# Designing a Minibinder Against a GIY-YIG Domain, Step by Step

The target was a GIY-YIG domain-containing protein from a bacterial candidate phylum.

Target sequence: MKALIYILQFKKSGRFYVGSTTNLERRIRQHKRKHTATTNRFGDFDVVFTQEIESLERARWAEMKIKSWKRRDFIEKIIKDDKISFLEE

Starting binder, 90 residues: SFRGILRGALQMVKQNYRELADAERRVKSPEIKAELRALRKEARRLIAIAERLLASNASDEEMNAAIDALLELINDANDFLDGPVRADLQ

The predicted pose of the binder on its target:
């Protein structure tokens, strides 16, 4: 089953949120309804990055790896490059 | 594997739990302390679920639901530690 990695940027704070899902539209609706603690806390956002991933398993793995870095500059590079480089071969 | 991802996310939440406990001792604001306690309580709950699933023949669906919850907590904890907690401690 195909999935996506996505990155949100909160309009007020500029902070990033990394997520993965098999249904981006549904997940975005959940975020807009503030059904996640982070979006409830930080308010309005833009979707600044998406990338299709071959499977939910791989998307979850990638999400976890990105979050483990705790590095804003690595997230900024993904957005600038419009790709997650460690997923290439 | 989902099992490998679950183990990884579990370790990250355990690290978050320690960071939240340390932050709770250091912050001054009662509101920030209360939120740290709530995050620690949720972390403890998710740790117990993840450990139970890892000790069993949990389905991919069960493991993925736990992974999703753990990754969401990691987002919230990291954001709270780097935002409100950091501001309170400066």
């Amino acid at each position: 089953m195909k999935a996506l990695i996505y990155i949100l940027q909160f309009k007020k704070s500029g902070r990033f949120y990394v997520g993965s899902t098999t249904n981006l539209e549904r997940r975005i609706r959940q975020h807009k309804r503030k059904h996640t603690a982070t979006t409830n806390r930080f308010g309005d956002f833009d979707v600044v990055f998406t990338q299709e991933i071959e499977s939910l398993e791989r998307a979850r793995w990638a999400e976890m790896k990105i979050k483990s870095w705790k590095r804003r500059d690595f997230i900024e590079k993904i957005i600038k490059d419009d790709k997650i480089s460690f997923l290439e071969e | 594997s989902f099992r490998g991802i679950l183990r990884g996310a579990l370790q990250m939440v355990k690290q978050n739990y320690r960071e939240l406990a340390d932050a709770e001792r250091r912050v001054k604001s009662p509101e920030i302390k209360a939120e740290l306690r709530a995050l620690r309580k949720e972390a403890r709950r998710l740790i117990a679920i993840a450990e139970r699933l890892l000790a069993s023949n949990a389905s991919d669906e069960e493991m993925n639901a736990a992974i999703d919850a753990l990754l969401e907590l990691i987002n919230d904890a990291n954001d709270f530690l780097d935002g409100p907690v950091r501001a309170d401690l400066q």

Every structure, contact and outcome described here was computed, and none was measured in a laboratory.

## Step 1: E24Y

The first incumbent, meaning the best design so far, was the starting design. This step made one change, E24Y, on the binder's first helix. It came out level with the incumbent in the prediction, so the incumbent stayed.

Glu24 had no lasting contact with the target, and neither did Tyr24. Elsewhere, the binder's Glu72 picked up a salt bridge with the target's Lys34, but that brought no visible gain. A likely reading is that position 24 sat too far from the target for its side chain to matter much.

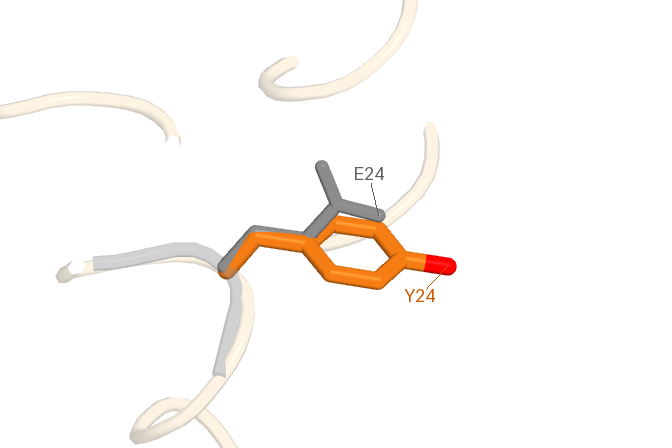
Close-up of E24Y, with the old side chain in gray and the new one in orange; target residues would be blue, but none is close enough to be drawn. Each close-up shows one of several predicted models, with close polar atoms joined by dashes; some don't hold up in repeat predictions, and the text doesn't count them.

## Step 2: I67H

Next came I67H, on the binder's third helix. This change came out far behind in the prediction and was dropped.

Ile67 had rested against the target's Arg60. With histidine there, the model could no longer place the side chain reliably, so there were no new contacts to read. Presumably the greasy isoleucine suited this spot better than a polar ring, which may also carry some positive charge beside an arginine.

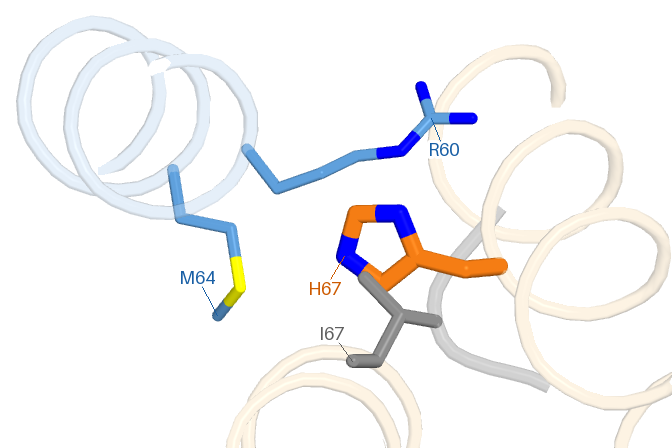
Close-up of I67H, with the target's Arg60 and Met64.

## Step 3: E35I and N78D

Two changes arrived together: E35I on the binder's second helix and N78D on its third. The pair came out ahead in the prediction and became the new incumbent.

Glu35 had formed a salt bridge with the target's Arg41; Ile35 gave that up and lay against Thr38 instead. Asn78 had only touched the target's Lys70, while Asp78 formed a salt bridge with it. Nearby, the binder's Leu39 now met Thr38 and Thr39, and Phe80 met Thr39. The new charge pairing at Lys70 probably helped, but the two changes were never separated, so neither can claim the gain.

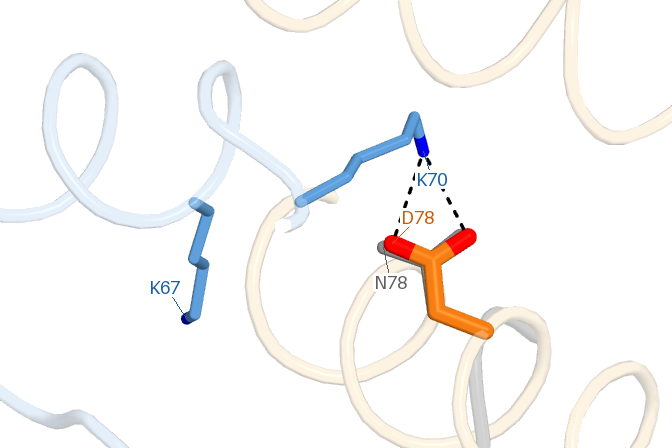
Close-up of N78D, with the target's Lys67 and Lys70.

## Step 4: L71N

On the binder's third helix, L71N swapped a greasy side chain for a polar one of similar size. It came out far behind in the prediction, and the incumbent held.

Leu71 had sat against the target's Glu63 and Met64, while its backbone hydrogen-bonded to Lys67. Asn71 kept that backbone bond and added a hydrogen bond to Glu63, but its contact with Met64 was gone. The binder's Ile5 lost Met64 as well. It seems that one extra polar bond did not repay the loss of greasy contact.

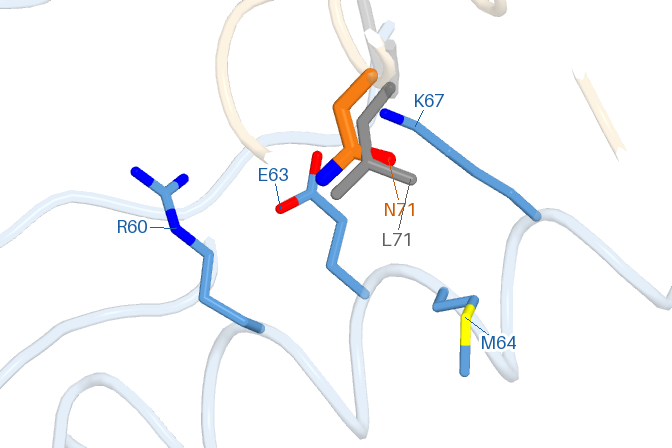
Close-up of L71N, with the target's Arg60, Glu63, Met64 and Lys67.

## Step 5: I5R and D76L

This step paired I5R on the first helix with D76L on the third. Together they came out far behind in the prediction, and neither was kept.

Ile5 had nestled among the target's Glu57, Arg60, Trp61 and Met64, and Asp76 had held a salt bridge with Arg41. The model could not settle either replacement into a trustworthy position. The pair put a positive charge near Arg60 and removed a negative one near Arg41, and both plausibly hurt. How the blame divides is unknown.

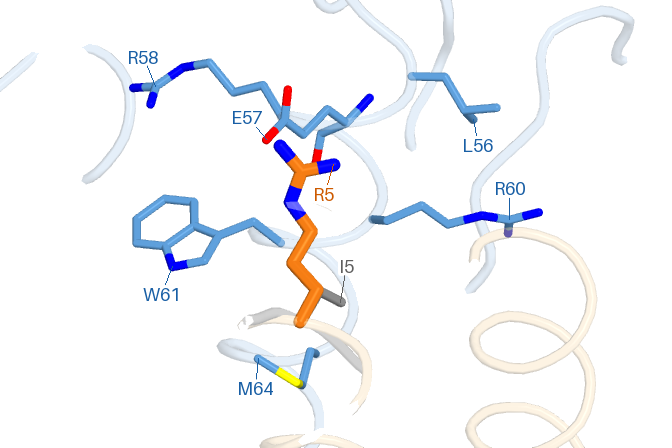
Close-up of I5R, laid onto the earlier design's pose, with the target's Leu56, Glu57, Arg58, Arg60, Trp61 and Met64.

## Step 6: I5M

Position 5 came up again, this time alone and with a milder change: I5M, one greasy side chain for another. Even so, it came out far behind in the prediction.

Met5 touched the same four target residues as Ile5: Glu57, Arg60, Trp61 and Met64. The binder's Ala9 gained Met64, while Leu71 lost its backbone hydrogen bond to Lys67. These contacts do not account for so large a drop. One possibility is that the longer, more flexible methionine filled the site less well.

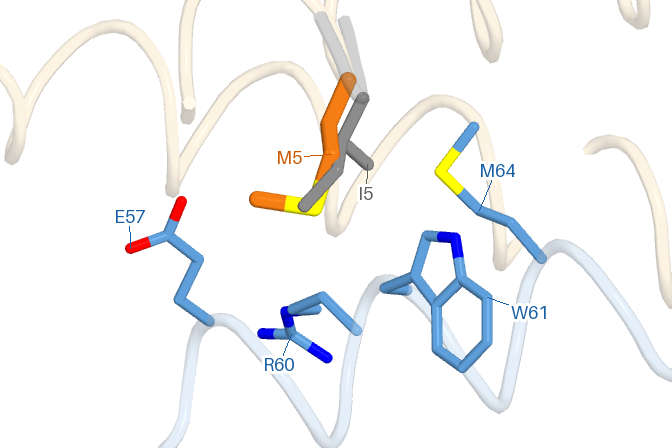
Close-up of I5M, with the target's Glu57, Arg60, Trp61 and Met64.

## Step 7: F2Y

F2Y, near the start of the first helix, added a hydroxyl group to an aromatic ring. The prediction put it level with the incumbent, which stayed in place.

Phe2 had lain against the target's Glu57. Tyr2 did the same, and also gained hydrogen bonds with Glu57 through both its side chain and its backbone. Meanwhile, the binder's Leu39 lost its contact with Thr39. Since the aromatic ring was common to both versions, it may have been the part that counted.

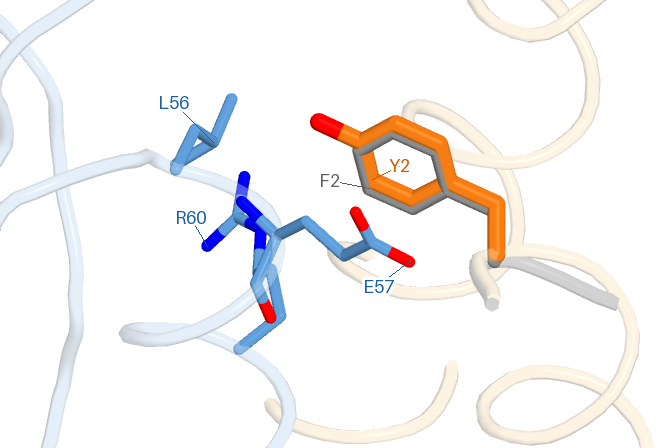
Close-up of F2Y, with the target's Leu56, Glu57 and Arg60.

## Step 8: N64D

N64D, on the third helix, exchanged a neutral side chain for a negatively charged one of nearly the same size. It came out ahead in the prediction and was carried forward as the new incumbent.

Asn64 had made a hydrogen bond to the target's Arg60. Asp64 turned that into a salt bridge and also touched Leu56. Pairing opposite charges is the natural explanation.

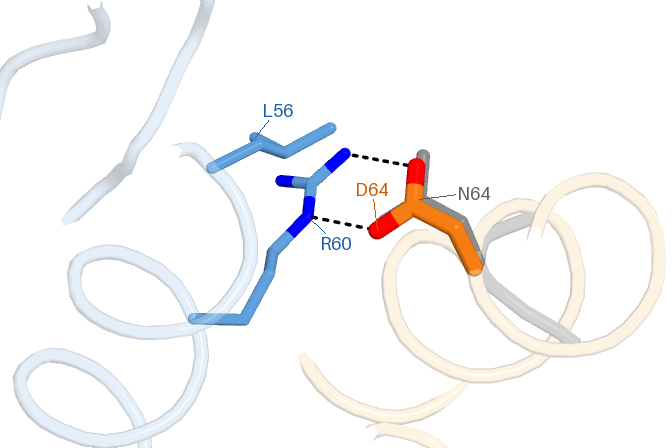
Close-up of N64D, with the target's Leu56 and Arg60.

## Step 9: M63L and P84E

Two changes on the third helix, M63L and P84E, were made together. They came out level with the incumbent in the prediction, and the design was left as it was.

Neither position had a lasting target contact before or after. The one difference was that the binder's Ile35 now rested on Thr38. With both sites away from the interface, a flat result was perhaps to be expected.

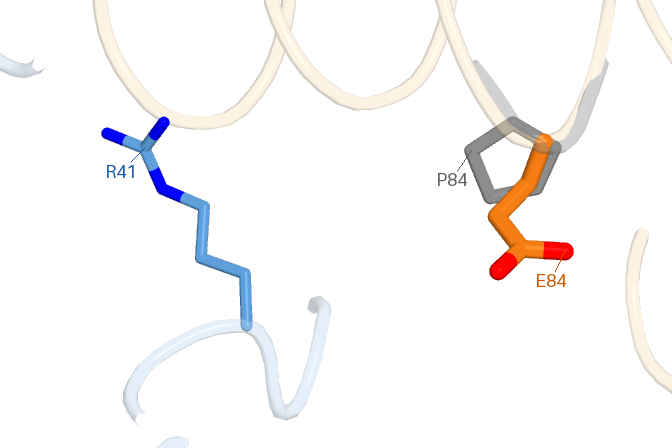
Close-up of P84E, with the target's Arg41.

## Step 10: L71V

Position 71 returned with L71V, which kept the side chain greasy but made it smaller. It came out far behind in the prediction.

Leu71's contacts with the target's Glu63 and Met64 disappeared, as did its backbone bond to Lys67; Val71 touched only Lys67. The binder's Ile5 lost Met64 and Ile67 lost Arg60, although Ala9 and Met12 both moved onto Met64. Valine was probably too short to fill leucine's place.

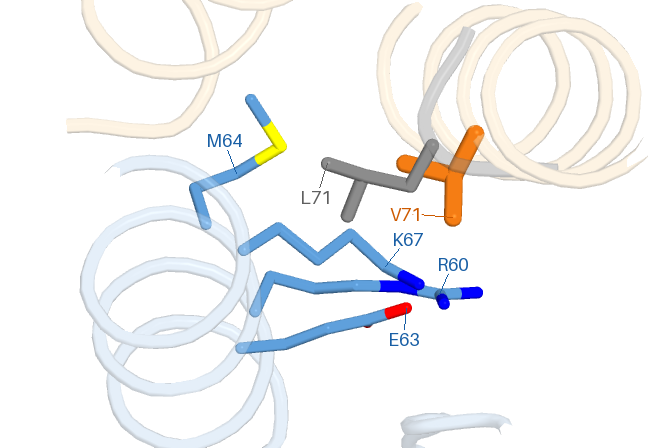
Close-up of L71V, with the target's Arg60, Glu63, Met64 and Lys67.

## Step 11: L20V

L20V trimmed a greasy side chain on the first helix. The prediction showed no real difference from the incumbent.

Neither Leu20 nor Val20 had a lasting contact with the target. The binder's Asp76 gained a touch on Thr39, with no evident benefit. Position 20 was apparently not part of the binding surface.

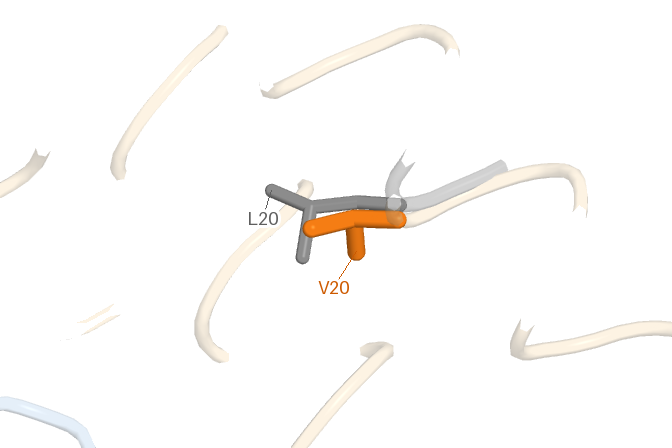
Close-up of L20V, with no target residue close enough to be drawn.

## Step 12: I5D and N75G

I5D on the first helix came together with N75G on the third. The pair came out far behind in the prediction.

Asp5 kept Trp61 and Met64 but lost the target's Glu57 and Arg60. Asn75 had touched Tyr17 and Lys67, and its side chain had hydrogen-bonded to the backbone of Val18; Gly75 was left with a faint touch on Lys67. The binder's Glu72 also lost its salt bridge with Arg27. Both changes removed side-chain contact, which likely contributed, but their shares cannot be told apart.

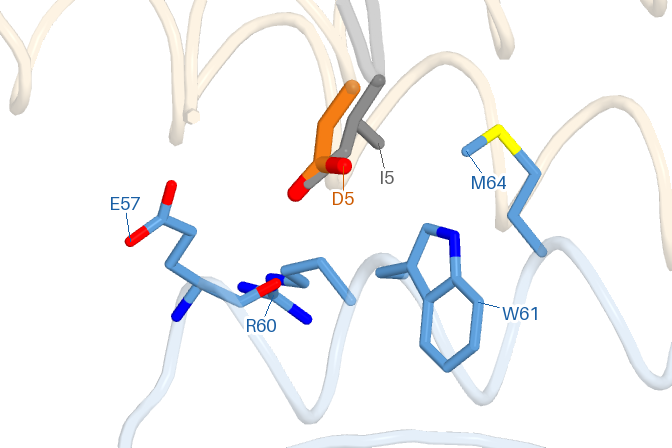
Close-up of I5D, with the target's Glu57, Arg60, Trp61 and Met64.

## Step 13: D64Q and N75V

Here D64Q and N75V, both on the third helix, were tried at once. They came out far behind in the prediction.

Gln64 lost the salt bridge with the target's Arg60 and only grazed Leu56. Val75 gave up the bond to Val18's backbone, yet it touched Tyr17, Arg41 and Lys67. Losing the charge at position 64 probably hurt, though how much of the drop belonged to Val75 was left open.

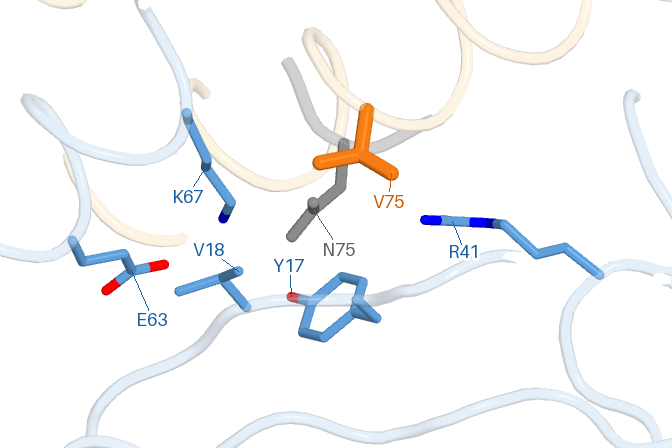
Close-up of N75V, with the target's Tyr17, Val18, Arg41, Glu63 and Lys67.

## Step 14: N75I

N75I tested a greasy side chain at position 75 on its own. It, too, came out far behind in the prediction.

Ile75 still lay against the target's Tyr17 and Lys67 but lost the hydrogen bond to Val18's backbone. Around it, the binder's Asp79 lost its contact with Arg15 and its salt bridge with Arg41, while Glu72 gained one with Arg41. A greasy side chain probably sat poorly in such polar, charged surroundings.

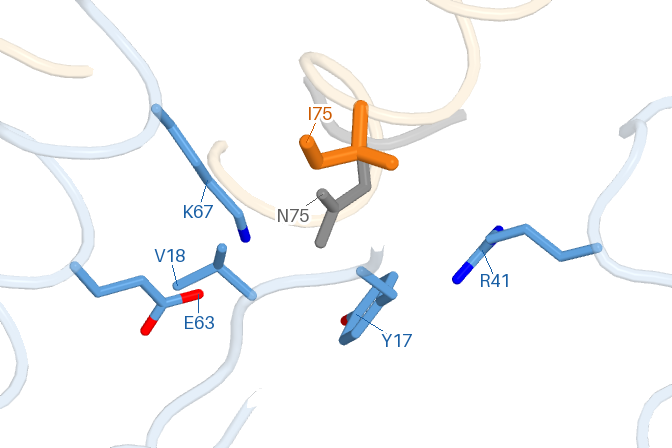
Close-up of N75I, with the target's Tyr17, Val18, Arg41, Glu63 and Lys67.

## Step 15: L73F

L73F enlarged a greasy side chain on the third helix. It came out level with the incumbent in the prediction.

Neither Leu73 nor Phe73 had a lasting contact with the target, and no other contact changed. The likely reason is simply that this position lay off the interface.

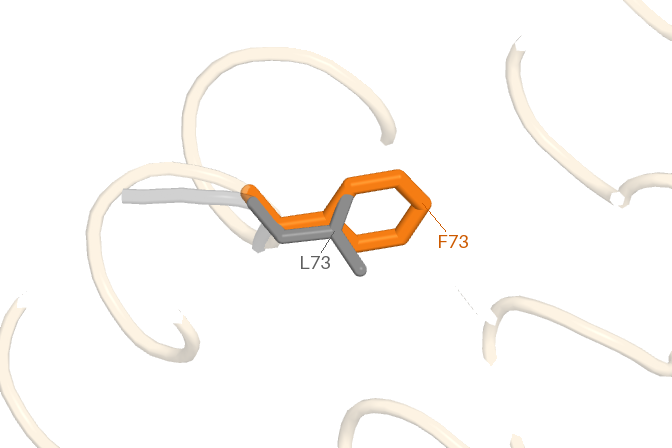
Close-up of L73F, with no target residue close enough to be drawn.

## Step 16: D82E

Late in the third helix, D82E kept the negative charge but lengthened the side chain. The prediction again called it even.

Asp82 had held a salt bridge with the target's Arg15, whereas Glu82 hardly reached it. Elsewhere, the binder's Met12 gained Met64 and Glu19 gained a salt bridge with Lys70. Those gains may have offset the loss.

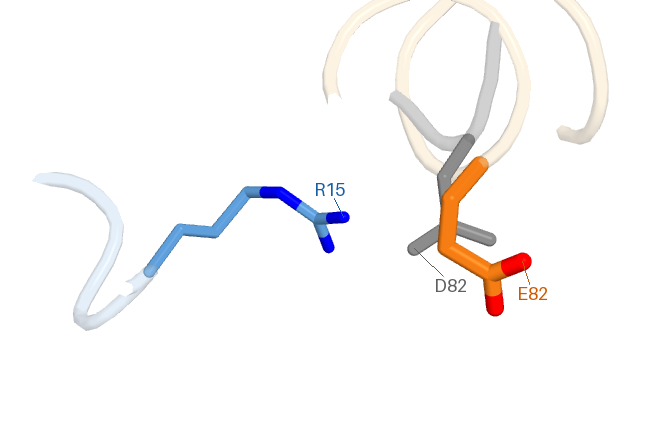
Close-up of D82E, with the target's Arg15.

## Step 17: N75E

At position 75, N75E brought in a negative charge. It came out level with the incumbent in the prediction.

Glu75 kept the contacts with the target's Tyr17 and Lys67 but lost the hydrogen bond to Val18's backbone. The binder's Asp79 let go of Arg41, while Leu71 gained Lys67. A polar, charged side chain was evidently tolerated here, perhaps because Lys67 and Arg41 are positive.

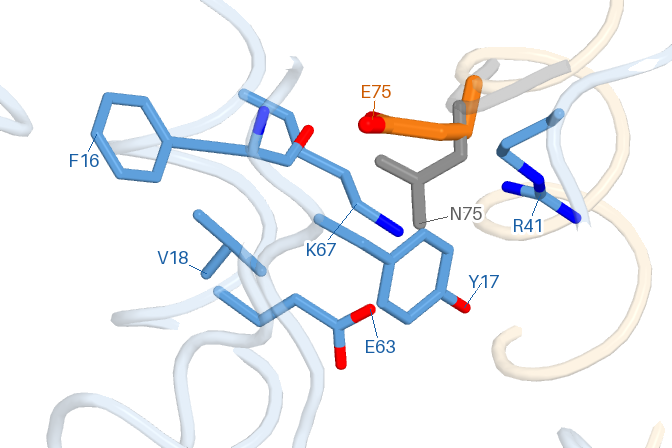
Close-up of N75E, with the target's Phe16, Tyr17, Val18, Arg41, Glu63 and Lys67.

## Step 18: N75H

N75H placed an aromatic yet polar ring at the same position. It came out ahead in the prediction and became the incumbent.

His75 lay against the target's Tyr17 and Arg41, giving up Lys67 and the bond to Val18's backbone. The binder's Leu71 gained Lys67, Glu72 gained a salt bridge with Arg41, and Asp79 exchanged its own Arg41 salt bridge for a hydrogen bond to Asn40. The ring probably suited Tyr17 and Arg41 while remaining polar.

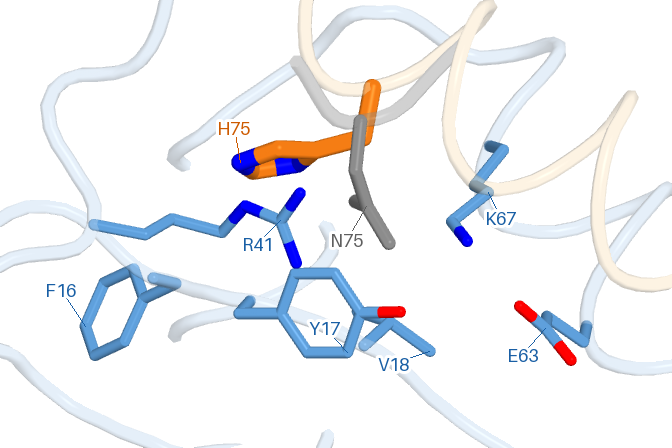
Close-up of N75H, with the target's Phe16, Tyr17, Val18, Arg41, Glu63 and Lys67.

## Step 19: D82E

D82E was tried once more, now on the incumbent carrying His75. The result matched the earlier one: level in the prediction.

Asp82's salt bridge with the target's Arg15 faded to a slight touch in Glu82. That single bond apparently carried little predicted weight, perhaps because the binder's Asp79 also paired with Arg15.

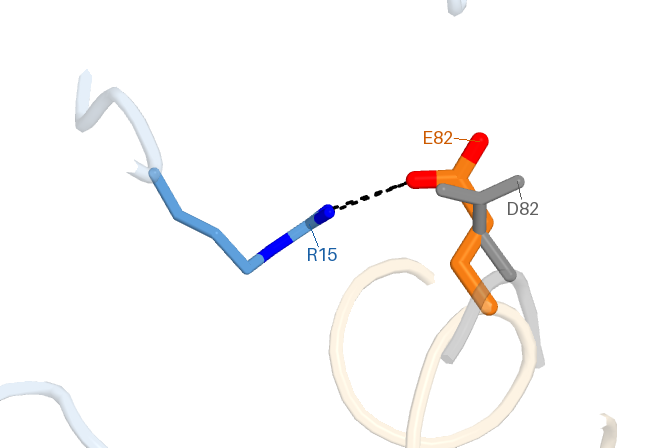
Close-up of D82E on the later incumbent, with the target's Arg15.

## The final design

The best design was the one from step 18, carrying E35I, N64D, N75H and N78D. It came out far ahead of the starting design in the prediction.

Final binder: SFRGILRGALQMVKQNYRELADAERRVKSPEIKAILRALRKEARRLIAIAERLLASNASDEEMDAAIDALLELIHDADDFLDGPVRADLQ

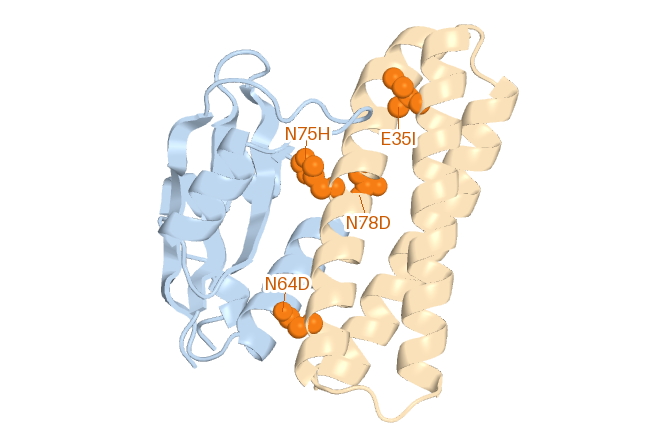
The whole final complex, with the target in pale blue, the binder in pale orange, and the side chains that differ from the start as orange spheres.

## What this target wants from a binder

The predictions favor a greasy core set among charged pairs. At position 5, facing the target's Glu57, Arg60, Trp61 and Met64, they favor isoleucine; even methionine fell far behind. At 71, beside Glu63, Met64 and Lys67, they favor leucine over valine or asparagine. At 67, against Arg60, isoleucine was far better than histidine.

Around that core, the target offers many positive charges, and acidic side chains suit them. Asp64 opposite Arg60 is the clearest case. Asp78 opposite Lys70 fits the pattern, but it arrived with Ile35, so its own share is unproven. At 82, aspartate and glutamate did equally well.

Position 75 favors a polar side chain, with histidine best, and asparagine and glutamate about equal behind it. Isoleucine was poor there; valine and glycine also appeared in failed pairs, where the fault is shared.

What the predictions advise against is shrinking or polarizing the greasy core, or putting a greasy side chain at 75. Changes at 20, 24 and 73, away from the target, made little difference.